User: How does a small protein grip a site crowded with charged and polar side chains that water already solvates well? My target is bacterial arsenate reductase, and the binder is a helical miniprotein of 73 residues.

Target sequence: MTVSILHNPRCSKSRATLALLDEHDVKVDVILYLEDTPSVDELKSIISKLGIEAHELIRFNESVAGDLGIKTTDERSQQEWIELMVNNPILIERPVVISSDKAAIGRPPENVLDII

Starting binder: SRDERAAKRVIRETQRIAEGKGKGARVADLERKLRVVKRLRKKKGLSLDLQDELSDAHDNLPELIAMVKAANQ

In silico complex, binder last:
């Protein structure tokens, strides 16, 4: 079984999740999303697999969110939130593990075991 | 710079405590580290790598505080 991970090497949860997948002999395609950011369509697919709304994937505590003036109470379309994340990938919650039909956020890292 | 040294110190100390799962840590010290992290995250001029690492510490410190409080019960 092969999955993808939206990975940030500077994030302890992202590292722990990758290690957990390796312990379970899961082949992992590592996507350094800050450098190789998912497209709008790819992020739509990921959000659909997560079963969440787009704003639920945003890290509102990042300084970029303050610079952009965005808040959890903002009413924006799903498309608008996705475009914000694509243009400002530091906003994207990590890690995200994606299989063919499911996705999970590795917070805690063990959540990803539900989809492997 | 002074801010860079402070950031590196609090990041390293937070990582060490997290690896030990909070063993031996004091709630007051962790709360002080969280205040330091919050202050440093508002500073301009820190490298993107340090900003990412401070963001990680900011995520981890509330969890560590909760863990240590639970262990003290």

Expert: It has to repay those groups for the water it displaces. This binder mainly uses its third helix, which faces target R10, K13, R59 and R107 and their polar neighbors. All structures and outcomes here are computed, and experiments might show something different.

User: What does K44Y+S55E+D56Y+D59L do? Binder loop residue K44 grazes target D67. On helix 3, S55 hydrogen-bonds to target R59 and E62, D56 rests against target C11 and hydrogen-bonds to S12, and D59 forms salt bridges with target R59 and R107.

Expert: The result is a large predicted loss, with no reliable bound arrangement. Bulkier or uncharged replacements probably disrupt this polar network, though no single change can be blamed.

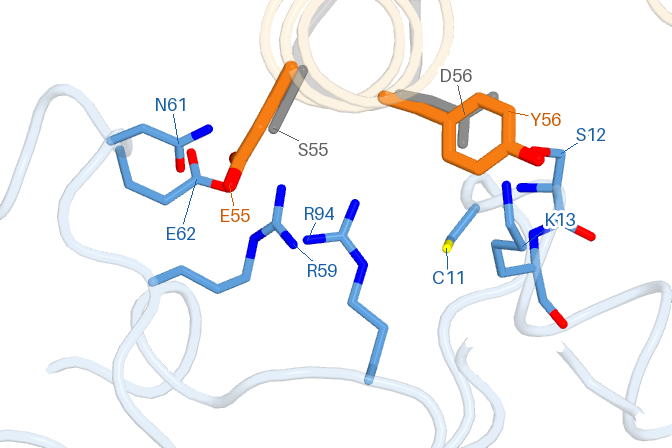
D56Y and S55E are overlaid on the earlier pose, with old side chains gray, new ones orange, and target residues, including C11, S12, R59 and E62, blue. These views use one predicted model apiece and draw its polar contacts as dashes; only those that persist from model to model count as bonds in the text.

User: And Q15A+R41T+N60D+E63Q? Binder Q15, on helix 1, brushes target R15, and R41, on helix 2, hydrogen-bonds to the backbone of target N61. On helix 3, N60 hydrogen-bonds to target S12 and K13, while E63 pairs with that lysine.

Expert: This mutant is predicted to weaken binding greatly and cannot be placed with confidence. Altering the partners of target K13 together may be responsible.

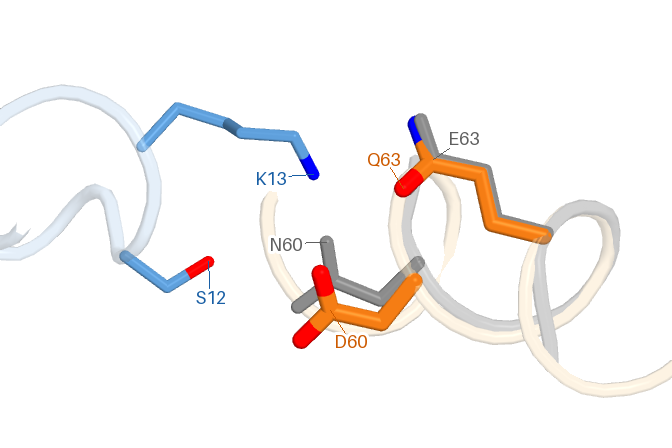
N60D and E63Q are overlaid on the earlier pose beside target S12 and K13.

User: What about R41M alone, replacing the arginine that bonds to target N61?

Expert: Predicted binding is about the same. Methionine only skims target N61 and S63, suggesting that the hydrogen bond is dispensable. The change is not kept.

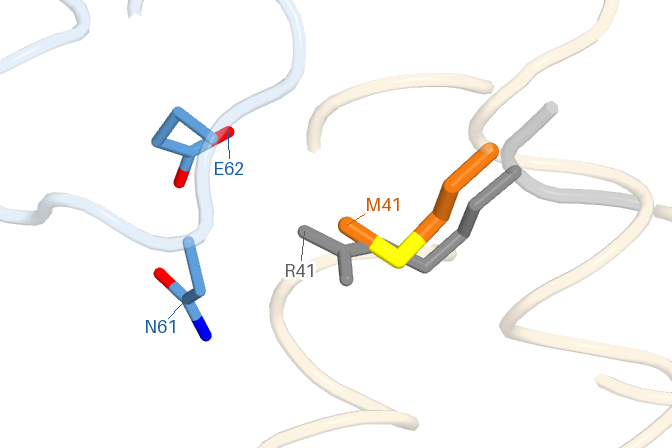
R41M appears with target N61 and E62.

User: How does Q15E+D52E+H58N+E63W fare? Binder Q15 brushes target R15. On helix 3, D52 lies against target R10, H58 hydrogen-bonds to target N61, and E63 pairs with target K13.

Expert: It is expected to reduce affinity sharply, and its placement is uncertain. Tryptophan cannot keep the salt bridge, which is one possible cause among several.

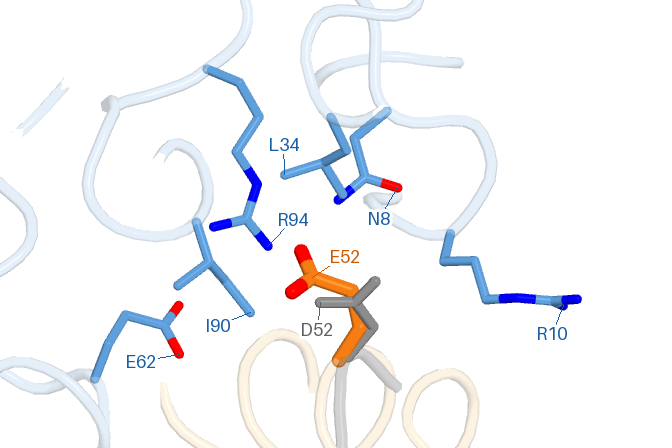
D52E is overlaid on the earlier pose near target R10, L34 and R94.

User: Binder D49, on helix 3, lies against target R10 and forms a salt bridge with it. What follows from D49I?

Expert: There is no appreciable predicted change, and D49 stays. Isoleucine still leans on the arginine, so nonpolar contact may compensate for the missing charge pair.

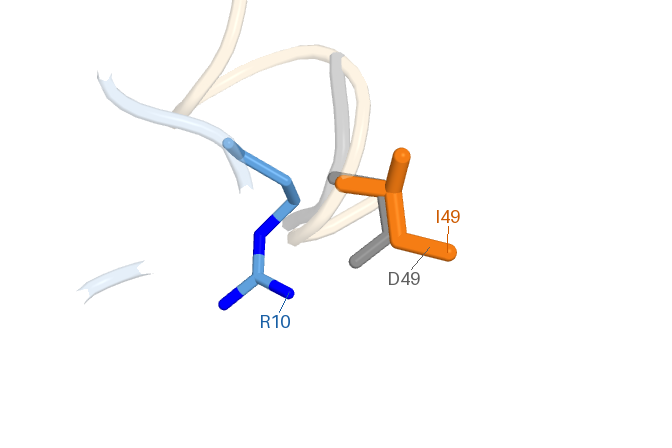
D49I is shown beside target R10.

User: What if R41Y replaces the arginine bonded to the backbone of target N61?

Expert: That is predicted to diminish binding. Tyrosine makes only glancing contact with target N61, E62 and S63. Since methionine gives up the same bond without penalty, the rigid ring may simply fit less well.

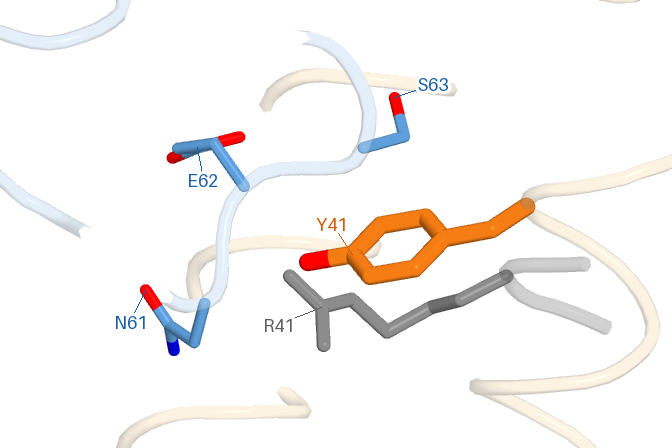
R41Y appears with target N61, E62 and S63.

User: And D59E, at the binder aspartate paired with target R59 and R107?

Expert: It brings a predicted loss. The salt bridges survive, but binder H58 loses its hydrogen bond to target N61. The charge is unchanged, so the extra length probably shifts the local fit.

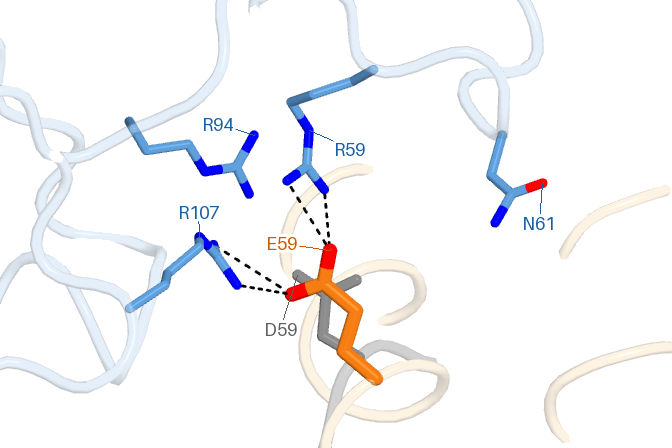
D59E is shown among target R59, N61, R94 and R107.

User: What about G20A+R41M+E53M+H58R? Binder G20, on helix 1, has no lasting target contact, E53, on helix 3, lies against target R10, and R41 and H58 hydrogen-bond to target N61.

Expert: This mutant is predicted to strengthen binding and replaces the start as the best design so far, with all four changes carried forward. Binder A20 remains out of contact, M53 rests on target R10, and M41 and R58 merely graze the region around target N61. These contacts do not explain the gain. Alanine might steady its helix, or methionine might suit the arginine's hydrocarbon stem, but neither effect is isolated.

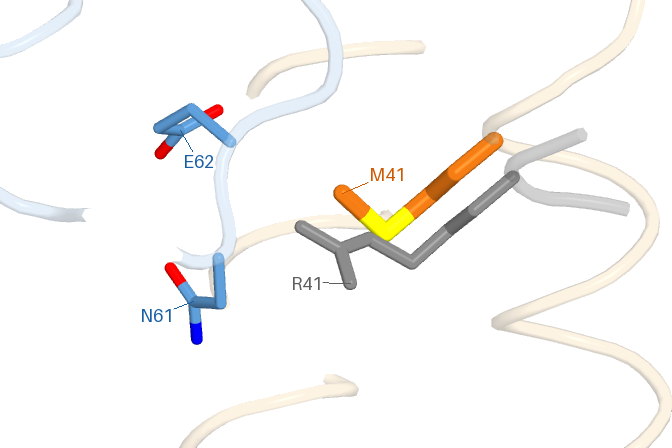
R41M is drawn near target N61 and E62.

User: From there, what does D49E+M53E+S55D+R58Q do? Binder D49 and M53 touch target R10, S55 bonds to target R59 and E62, and R58 grazes target N61.

Expert: A large predicted loss follows, without a dependable pose. One plausible problem is that aspartate at binder position 55 puts negative charge beside target E62.

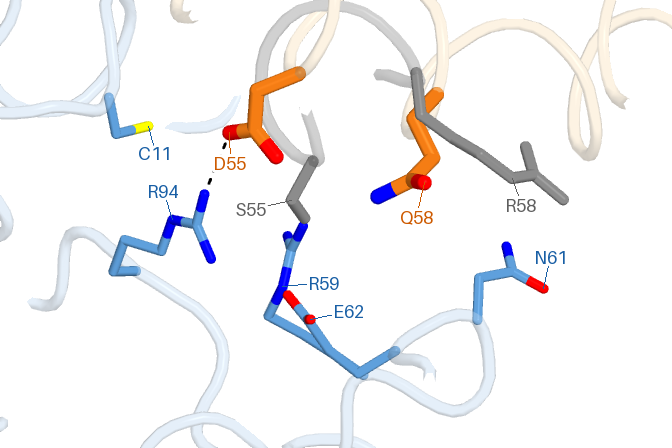
S55D and R58Q appear with target R59, N61 and E62.

User: And M41Y+D52Y+R58N+D59Y? Binder M41 and R58 skim target N61, D52 now forms a salt bridge with target R10, and D59 pairs with target R59 and R107.

Expert: Together they are predicted to diminish binding severely, leaving the new contacts unresolved. Tyrosine cannot supply the charge of binder D59, and it is already unfavorable at position 41 in the starting design, so both changes may contribute.

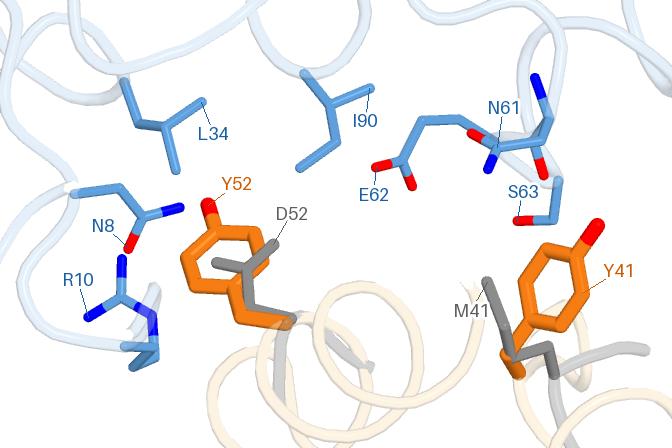
D52Y and M41Y are overlaid on the earlier pose near target R10, L34, N61 and E62.

User: How about Q15Y+D52T+M53Y+D59W? Binder Q15 now has no persistent contact, D52 and M53 meet target R10, and D59 pairs with target R59 and R107.

Expert: This set is expected to reduce affinity greatly, and no trustworthy pose emerges. A bulky, neutral tryptophan seems ill suited to those arginines, although the other changes may matter too.

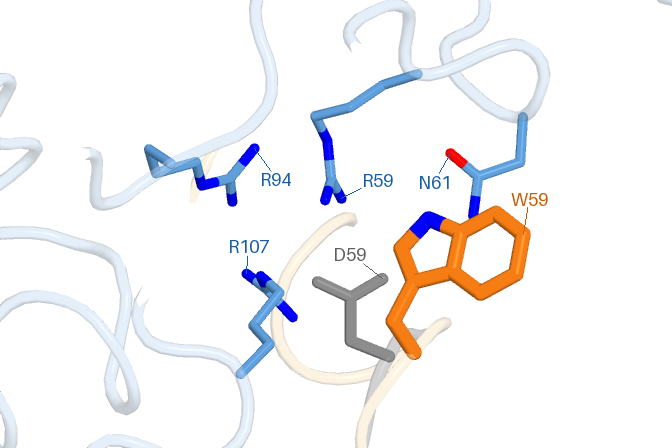
D59W is overlaid on the earlier pose among target R59, R94 and R107.

User: What happens with D52E+S55Y+D56L+R58T? Binder D52 pairs with target R10, S55 bonds to target R59 and E62, D56 sits on target C11 and S12, and R58 brushes target N61.

Expert: The predicted loss is large, and the bound geometry is unclear. Leucine cannot reproduce the aspartate's hydrogen bonds to the backbone and side chain of target S12, and tyrosine may crowd the space that serine occupies.

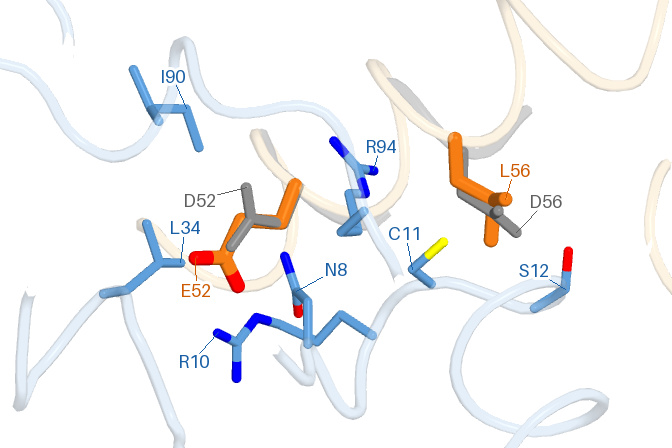
D52E and D56L are overlaid on the earlier pose near target R10, C11, S12 and L34.

User: Binder M67, on helix 3, has no lasting target contact. Does M67A matter?

Expert: Predicted binding hardly moves. Alanine makes no stable contact either, so the position probably lies outside the interface. M67 stays.

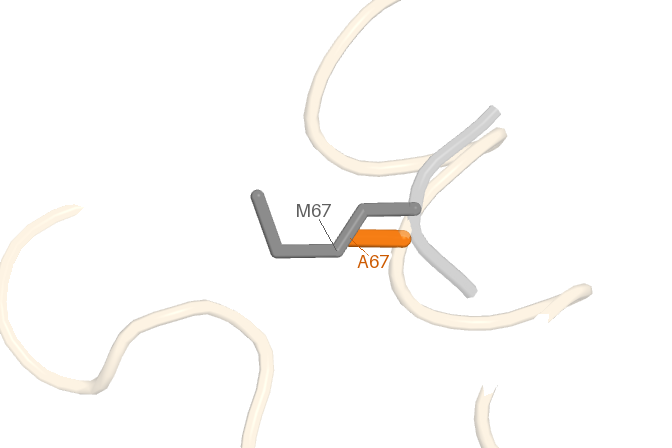
M67A is shown with no target residue near enough to draw.

User: And R16A, at a helix 1 arginine with no regular target partner?

Expert: Expected affinity is essentially unchanged, and the change is not adopted. Alanine also finds no partner, suggesting that this charge matters little to the interface.

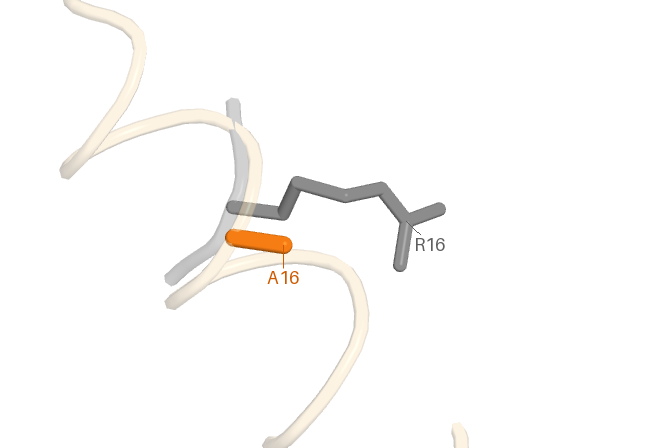
R16A is shown with no target residue in drawing range.

User: What does M53D do where the binder's methionine rests on target R10?

Expert: It leaves predicted binding about level, so M53 remains. The new aspartate forms a salt bridge with target R10, while binder D52 switches its own from that arginine to target R94. The rearranged charge pairs apparently bring no net benefit.

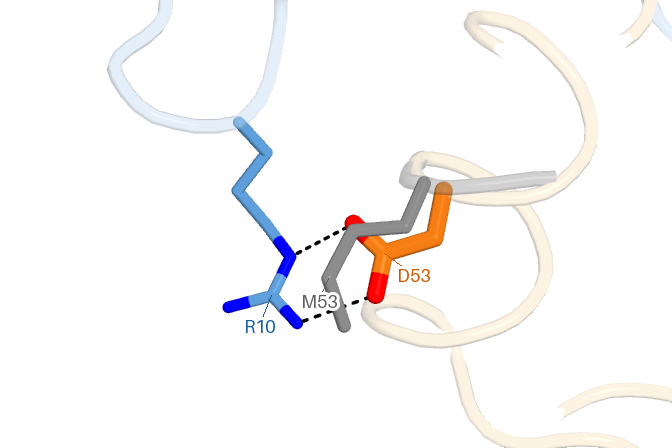
M53D appears beside target R10.

User: What about D52L, at the aspartate that lies against target R10 and pairs with its charge?

Expert: It is predicted to boost binding greatly, giving a new best design so far. Leucine keeps the contact with target R10 and also reaches target L34. Covering that leucine and the arginine's stem is probably worth more than a salt bridge that must compete with water.

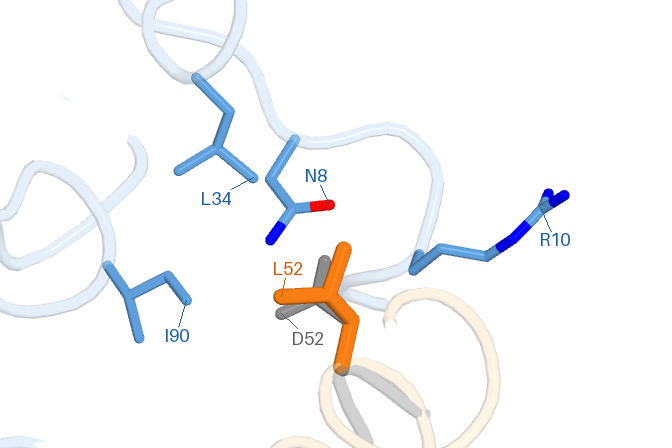
D52L is shown with target N8, R10, L34 and I90.

User: And L52Y+D56Y+N60F+E63D? Binder L52 touches target R10 and L34, D56 sits on target C11 and S12, N60 bonds to target S12 and K13, and E63 pairs with that lysine.

Expert: This mutant is predicted to weaken binding drastically, with no convincing placement, and is discarded. The aromatic rings may crowd the interface and displace hydrogen bonds, while the shorter acid may not reach the lysine.

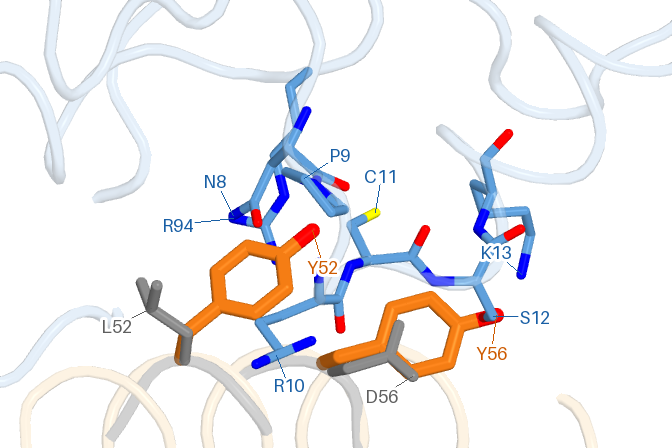
D56Y and L52Y are overlaid on the earlier pose near target R10, C11, S12 and K13.

User: Which design is best overall?

Expert: The one carrying G20A+R41M+D52L+E53M+H58R, with a large predicted gain over the start and a confidently modelled interface.

Final binder: SRDERAAKRVIRETQRIAEAKGKGARVADLERKLRVVKRLMKKKGLSLDLQLMLSDARDNLPELIAMVKAANQ

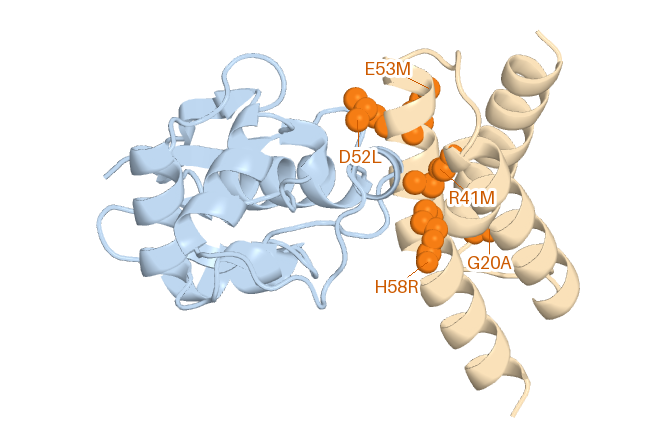
The whole final complex shows the target in pale blue, the binder in pale orange, and side chains that differ from the start as orange spheres.

User: So what does this target want from a binder?

Expert: The predictions favor a helix that combines closely fitted polar groups with a nonpolar patch. The clearest single lesson is leucine at binder position 52, against target R10 and L34. Binder positions 49 and 53 also meet that arginine, and accept either the acidic or the nonpolar residues tried singly there.

They also favor keeping the polar network: a small hydroxyl at binder position 55 for target R59 and E62, aspartate at 56 for target C11 and S12, aspartate at 59 for target R59 and R107, and asparagine at 60 with glutamate at 63 around target K13. Of these, only position 59 is changed alone, and even glutamate gives a predicted loss. The case for the others rests on their contacts and on combined changes.

The predictions argue against tyrosine at binder position 41 and against replacing several of the polar contacts at once, particularly with bulky side chains that cannot satisfy the target's charges and hydrogen bonds.